Biochemist: A lysine on one strand of our target, a bacterial FlgD/Vpr Ig-like domain-containing protein, is surrounded by glutamates and tyrosines from the binder, an antibody Fv.

The target sequence is: MKLSNYPNPFNPATTISFSVTQTSSFVNLDIYNIKGQKVKQLISDQLSAGQRTVIWNGTDDNGKSVSSGIYFYKLKTANFEKTKKMIFLK

The starting Fv, with heavy chain (HC) and light chain (LC) each numbered sequentially, is: VH: EVQLVESGGGLVQPGRSLRLSCAASGFTFSDYEMHWARQVPGKGLEWVSGIDLMGFSKEYADSVKGRFAMSRDNAKNSLYLEMNSLRTEDTALYYCAKEIGSTGDSDNYSMDVWGQGTTVTVSS VL: DIQMTQSPSSLSASVGDRVTITCRASQSIDKYLSWYQQKPGKAPKLLINSEGTLQSGVPPWFSGSGSGTDFTLTISSLQPEDFATYYCQQIFTSRYTFGQGTKVEIK

Folding the sequences together gives this model.
Amino acid sequence: MKLSNYPNPFNPATTISFSVTQTSSFVNLDIYNIKGQKVKQLISDQLSAGQRTVIWNGTDDNGKSVSSGIYFYKLKTANFEKTKKMIFLK
Amino acid sequence: EVQLVESGGGLVQPGRSLRLSCAASGFTFSDYEMHWARQVPGKGLEWVSGIDLMGFSKEYADSVKGRFAMSRDNAKNSLYLEMNSLRTEDTALYYCAKEIGSTGDSDNYSMDVWGQGTTVTVSS
Amino acid sequence: DIQMTQSPSSLSASVGDRVTITCRASQSIDKYLSWYQQKPGKAPKLLINSEGTLQSGVPPWFSGSGSGTDFTLTISSLQPEDFATYYCQQIFTSRYTFGQGTKVEIK
Repeated sequence: MKLSNYPNPFNPATTISFSVTQTSSFVNLDIYNIKGQKVKQLISDQLSAGQRTVIWNGTDDNGKSVSSGIYFYKLKTANFEKTKKMIFLK
Repeated sequence: EVQLVESGGGLVQPGRSLRLSCAASGFTFSDYEMHWARQVPGKGLEWVSGIDLMGFSKEYADSVKGRFAMSRDNAKNSLYLEMNSLRTEDTALYYCAKEIGSTGDSDNYSMDVWGQGTTVTVSS
Repeated sequence: DIQMTQSPSSLSASVGDRVTITCRASQSIDKYLSWYQQKPGKAPKLLINSEGTLQSGVPPWFSGSGSGTDFTLTISSLQPEDFATYYCQQIFTSRYTFGQGTKVEIK
């Protein structure tokens, strides 16, 4: 149920912390821009229960740096789906 | 002052549709998840649906899934509930509610501000 | 979905009484439970958030405890303004559920 990032605002990177509460769950963690476009897929995998972290360094799926601004990270598991806002400041 | 005002309730026949609105003021609407809940007069609260900050993800109670569609317009500070294929058991007072905002490490998803509700009556 | 069962469904109490209301989840919800108060003709009011913190303006004689499946709302010294219906809500999954409510009436 935990979902947060630190630091926020961030430059150049933030650590996203989350928990998987079921014994095993397919997990998606994706980054969206303010237009609702997916810019990065950080996780798309079957994960066991536990606390997890992943780093986002302000790059898209092609490794290209994104602009400063507001971004959203969305965690989806079998029983949990939440979106949080974060601020990237180059 | 944070304020939520629901509208659009009324009397409708079973099988018909109705659209509820919720006007938000006093806070940055796009920073918060929003919810609908309902209450049959003299009965308990039932959570109906929730929508994330941008409307990317929506969740519905099993009793309404497939029939109700929740949406938001962040430019208009407005939340909507489109209710289709209405049944007599959908008769209730419908509340709009704001989820408590989370910053940093907070995982607080409680519904901290509620409107006064709009009444939907489904009767032949 | 996670079922939330409150106990008792109703109770009668006198001013000054210690009142306890329990809420049981059908599976572990860790700490992710909120408490609400509702008076007749009014919208629900959040009392205690999922971090166990009293909301602004909530009297200090309210407290919440528990984790896992069993949770308790305690009113240590019931006041006239506390006669109301109380609801628990799980917020552990994204499909929230309320308990059926506990009505606290004057004896």

Structural biologist: That lysine is target K82, which forms salt bridges with HC E33 and E99. All the structures and effects here are computed predictions, untested by experiment.

Biochemist: What does HC E33K do?

Structural biologist: Predicted affinity decreases. E33, in CDR-H1, rests against target K82 and balances its charge, whereas lysine sets one positive charge beside another. Repulsion is the likely cost, and contacts with target M1, N79 and T83 suffer too. The starting Fv remains the working design.

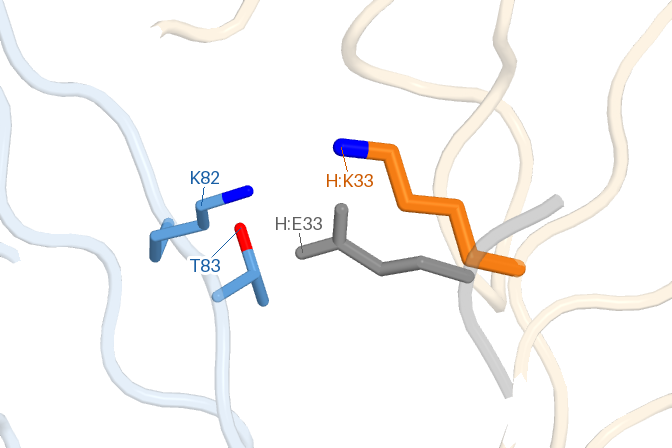
HC E33K near target K82 and T83, with the old side chain gray, the new one orange and target residues blue. Each close-up shows one of several predicted models, with close polar atoms joined by dashes; the description keeps to bonds found in a majority of the models.

Biochemist: And HC D107G, in CDR-H3?

Structural biologist: It decreases predicted affinity. The aspartate lies against target K2 and hydrogen-bonds to the backbone of target L3. Glycine has no side chain to do either, which probably loosens the hold on the target's N-terminus, since HC Y109 and LC F92 also lose contacts with M1.

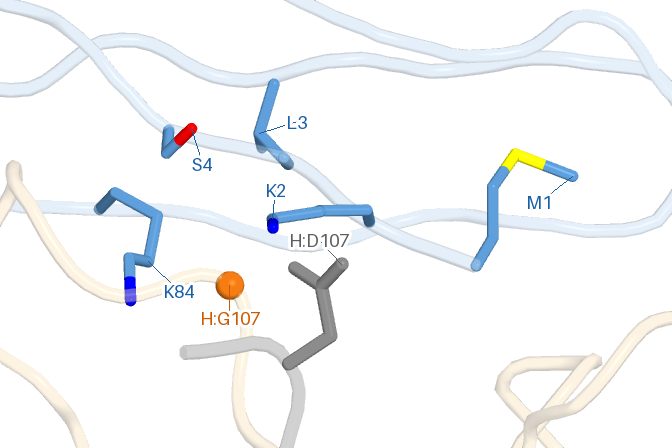
HC D107G with target M1, K2, L3, S4 and K84.

Biochemist: What about its neighbor, HC S106W?

Structural biologist: There is a decrease in predicted affinity. The backbone of S106 hydrogen-bonds to target K84. Tryptophan gives that up and leans on target K2, while LC S94 loses its backbone bond to target N79. The bulky ring may shift how the Fv sits.

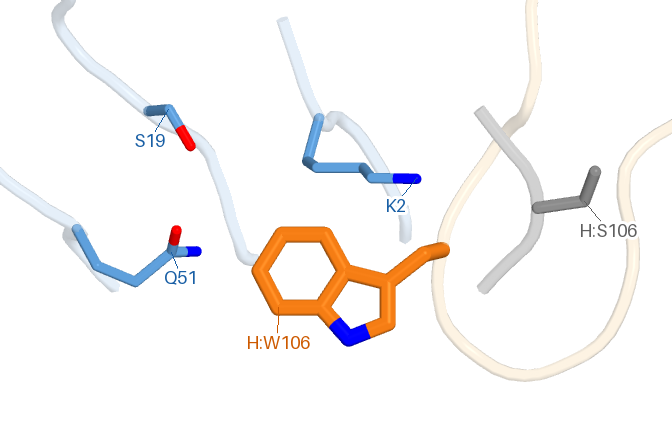
HC S106W with target K2, S19 and Q51.

Biochemist: How does LC S94E fare?

Structural biologist: Predicted affinity decreases. This CDR-L3 serine hydrogen-bonds to the backbones of target N79 and E81. Glutamate keeps only the bond to E81 and brings a negative charge close to that acidic residue. Both changes plausibly hurt, so we keep the serine.

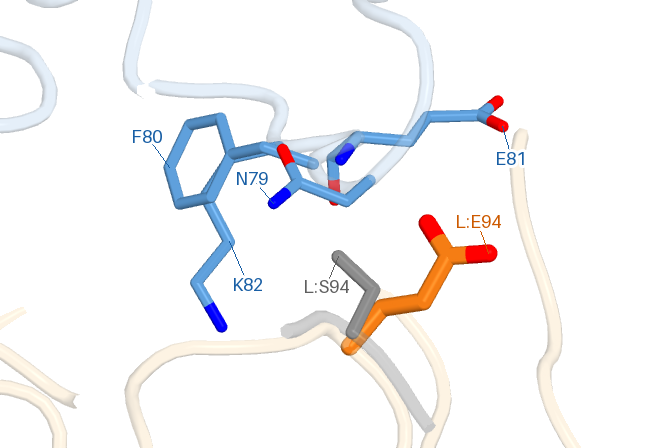
LC S94E with target N79, F80, E81 and K82.

Biochemist: And LC F92W, in the same loop?

Structural biologist: Predicted affinity is essentially unchanged. Phenylalanine touches target M1 and T21, and tryptophan retains just T21. The larger ring seems to offer no advantage, and the working design is still the starting Fv.

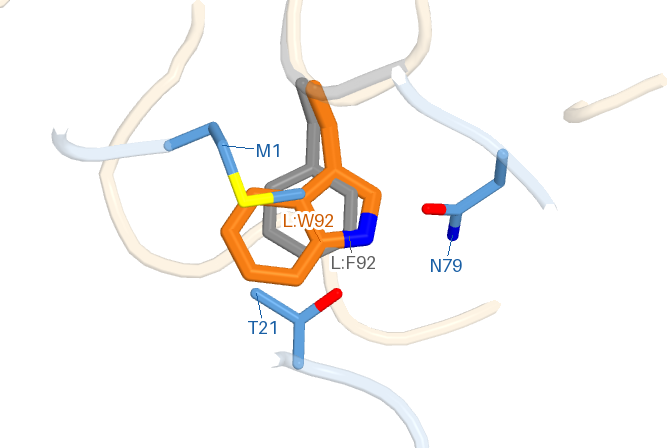
LC F92W with target M1, T21 and N79.

Biochemist: What happens with LC F92E?

Structural biologist: Predicted affinity increases. The ring's contacts with target M1 and T21 give way to a salt bridge with target K2, plus a hydrogen bond to K2 from the binder's backbone. Pairing with that lysine appears to be worth more than aromatic packing here. This variant becomes the working design.

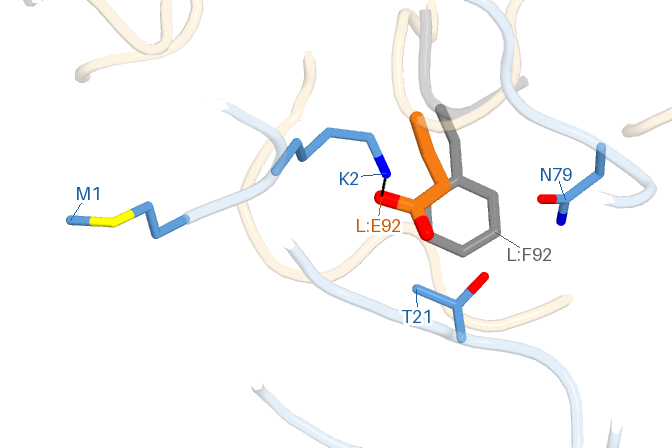
LC F92E with target M1, K2, T21 and N79.

Biochemist: On that background, what does HC Y109R do?

Structural biologist: Predicted affinity decreases sharply. The CDR-H3 tyrosine lies against target F80 and K82. Arginine reaches both, but places a positive charge next to K82, and LC Y96 loses its hydrogen bond to that lysine. As with HC E33K, I suspect repulsion. The tyrosine stays.

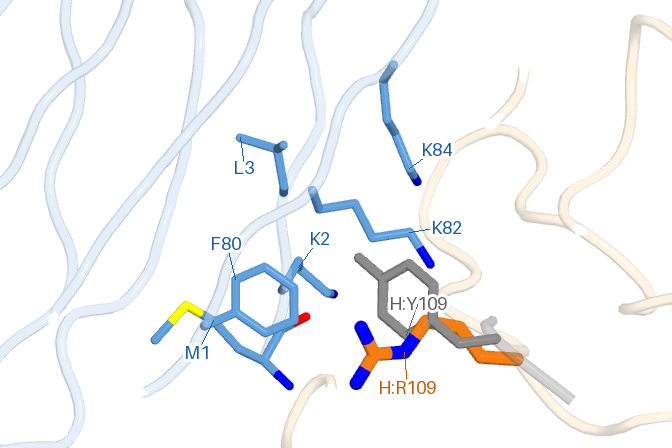
HC Y109R with target M1, K2, L3, F80, K82 and K84.

Biochemist: How about HC D31G, in CDR-H1?

Structural biologist: It leaves predicted affinity about the same. The aspartate's salt bridge with target K85 disappears, and glycine makes no lasting contact. That bridge looks dispensable in this variant, but nothing is gained, so D31 is retained.

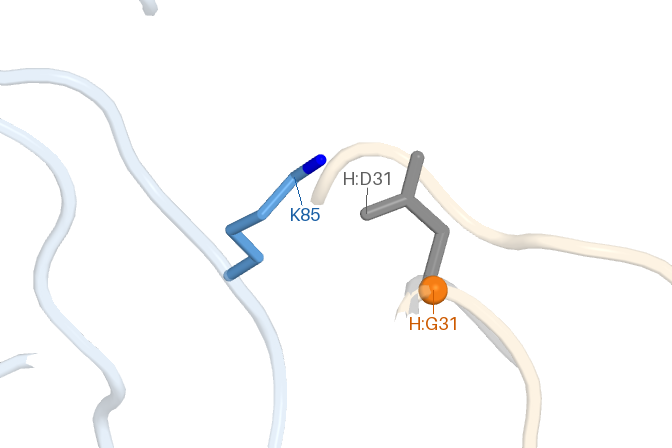
HC D31G with target K85.

Biochemist: And HC D107L?

Structural biologist: With leucine, predicted affinity decreases. In the current working design, D107 touches target M1 and K2 and hydrogen-bonds to the K2 backbone. Leucine keeps only the packing against K2. Taken with the glycine variant, this suggests the position needs a polar group that can bond to the target's main chain.

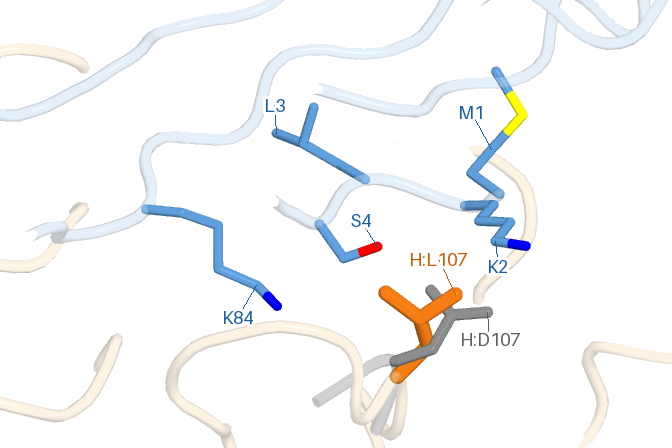
HC D107L with target M1, K2, L3, S4 and K84.

Biochemist: What comes of HC D52T, in CDR-H2?

Structural biologist: Predicted affinity holds roughly steady. Aspartate sits against target T83 and hydrogen-bonds to it, while threonine only grazes that strand. New bonds from HC Y109 and LC Y32 to the target's N-terminal backbone may make up the difference. The mutation is not carried forward.

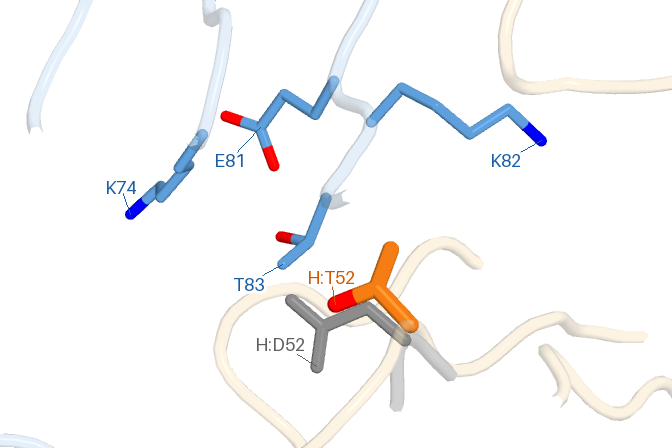
HC D52T with target K74, E81, K82 and T83.

Biochemist: And next door, HC L53Y?

Structural biologist: That mutation decreases predicted affinity. Leucine packs against target F72, and tyrosine keeps this contact while extending to T83 and K84. The contacts don't explain the loss, though they show that touching more of the target need not help.

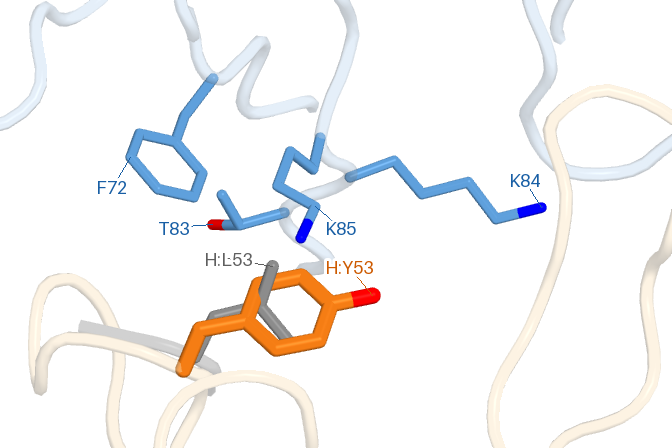
HC L53Y with target F72, T83, K84 and K85.

Biochemist: What does HC D31A give?

Structural biologist: A decrease in predicted affinity. Alanine loses the salt bridge and scarcely reaches target K85. Glycine loses the same bridge without a clear penalty, however, so the missing charge cannot be the whole explanation. The working design still carries only LC F92E.

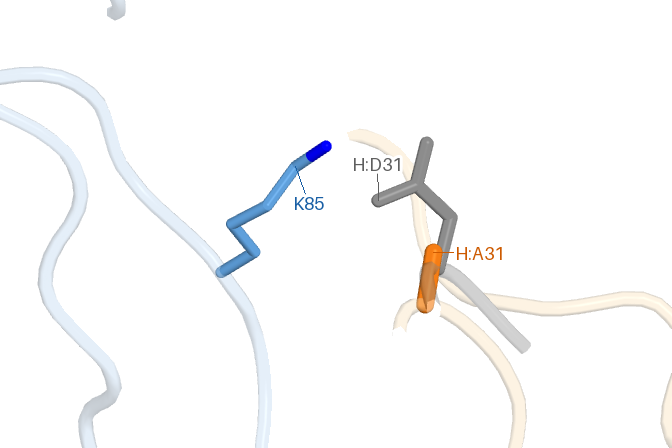
HC D31A with target K85.

Biochemist: What about HC G101T, in CDR-H3?

Structural biologist: Predicted affinity increases, although neither residue makes a stable contact with the target. The gains lie further along the loop: the HC G104 backbone bonds to target Y73, HC D105 settles against target N8, and HC Y109 bonds to the backbone of target L3. Threonine allows fewer backbone conformations than glycine, so it may favor a loop shape that fits. It joins the working design.

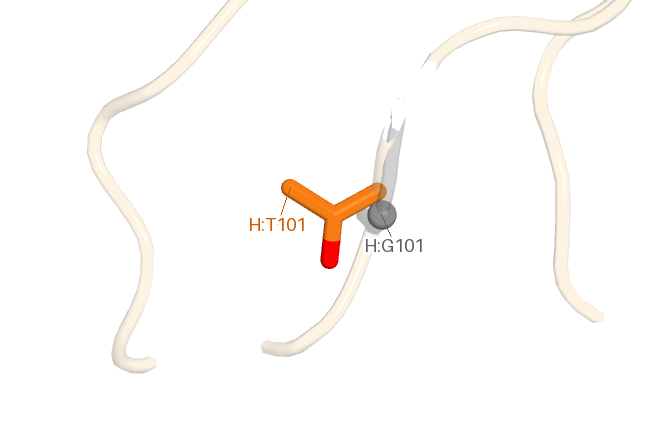
HC G101T, with no target residue close enough to be drawn.

Biochemist: And HC F56T, in CDR-H2?

Structural biologist: This variant shows an increase in predicted affinity. Phenylalanine rests on target G36, whereas threonine hydrogen-bonds to target K74. HC M54 also gains packing against target Y32, and HC D105 a bond to target N8, though LC S94 stops touching target F80. A small hydroxyl side chain seems to suit this spot near a lysine better than a ring does, and it is carried forward.

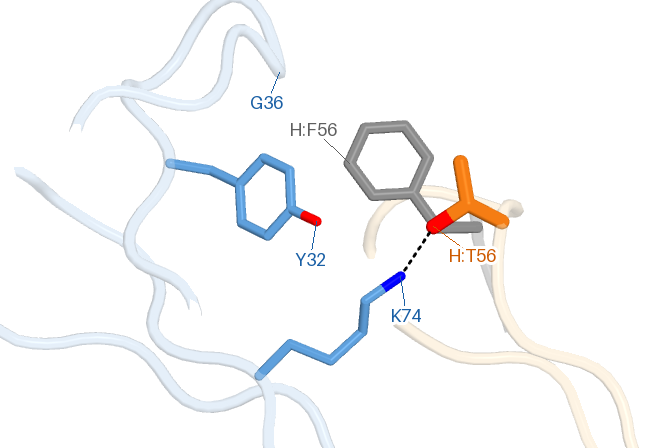
HC F56T with target Y32, G36 and K74.

Biochemist: What does HC G104F do?

Structural biologist: Predicted affinity decreases steeply. In the working design, this CDR-H3 glycine forms backbone-to-backbone hydrogen bonds with target N5 and K85, and its backbone also bonds to target Y73. Phenylalanine loses them all and only brushes target N8. HC S102 and D105 lose their bonds to target K85 and N8 as well. There is probably no room for the ring.

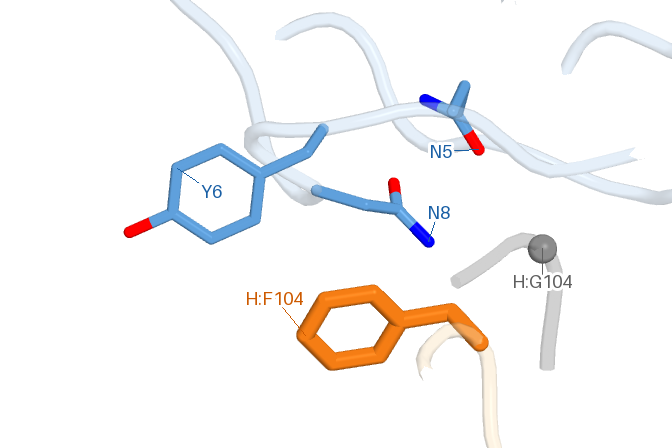
HC G104F with target N5, Y6 and N8, the old binder overlaid on the new pose.

Biochemist: And HC G104L?

Structural biologist: The decrease in predicted affinity is again large. The same backbone bonds vanish, and HC S102 and D105 again let go of target K85 and N8. Since an aliphatic side chain does the same damage as an aromatic one, the loop likely needs glycine's small size or backbone freedom to approach so closely.

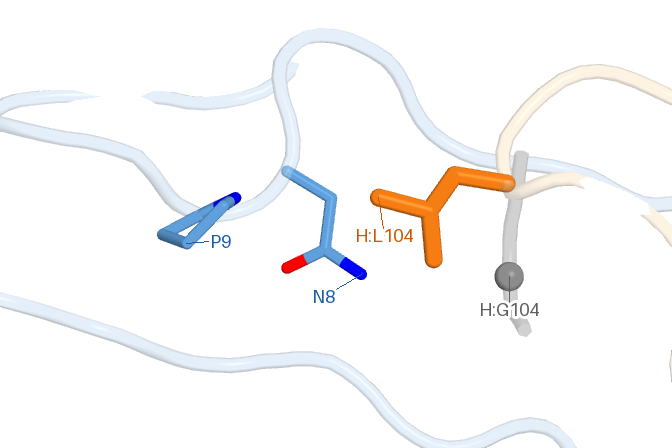
HC G104L with target N8 and P9, the old binder overlaid on the new pose.

Biochemist: Which design comes out best overall?

Structural biologist: The one carrying LC F92E + HC G101T + HC F56T. Its predicted affinity increases greatly over the start, and its interface is modelled with confidence.

Its sequence is: VH: EVQLVESGGGLVQPGRSLRLSCAASGFTFSDYEMHWARQVPGKGLEWVSGIDLMGTSKEYADSVKGRFAMSRDNAKNSLYLEMNSLRTEDTALYYCAKEITSTGDSDNYSMDVWGQGTTVTVSS VL: DIQMTQSPSSLSASVGDRVTITCRASQSIDKYLSWYQQKPGKAPKLLINSEGTLQSGVPPWFSGSGSGTDFTLTISSLQPEDFATYYCQQIETSRYTFGQGTKVEIK

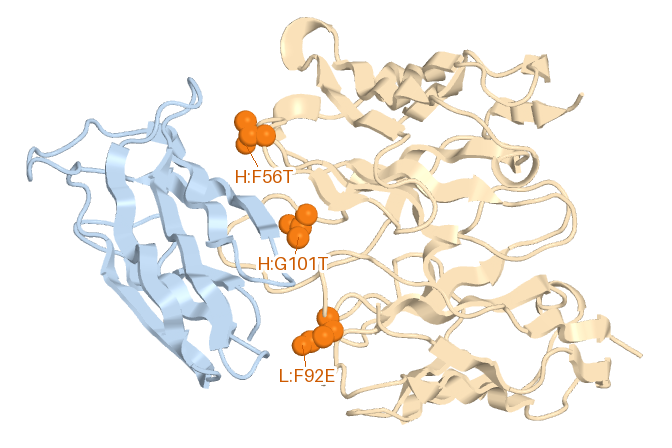
The whole final complex, with the target pale blue, the binder pale orange and the side chains that differ from the start as orange spheres.

Biochemist: So what does this target want from a binder?

Structural biologist: The predictions favor acidic and hydrogen-bonding partners for its lysines: glutamate at HC 33 for K82, glutamate at LC 92 for K2, and threonine at HC 56 for K74. Tyrosine at HC 109 covers target F80 and K82, and leucine at HC 53 is preferred to tyrosine against target F72.

They also favor close main-chain bonding, with glycine at HC 104, serine at HC 106 and LC 94, aspartate at HC 107, and threonine at HC 101, which probably helps shape the loop. HC 52 tolerates threonine, and HC 31 tolerates glycine but not alanine, so aspartate remains a sound choice at both. What they disfavor is positive charge beside target K82, added negative charge beside target E81, loss of the polar side chain at HC 107, and bulk at HC 106 or, above all, HC 104.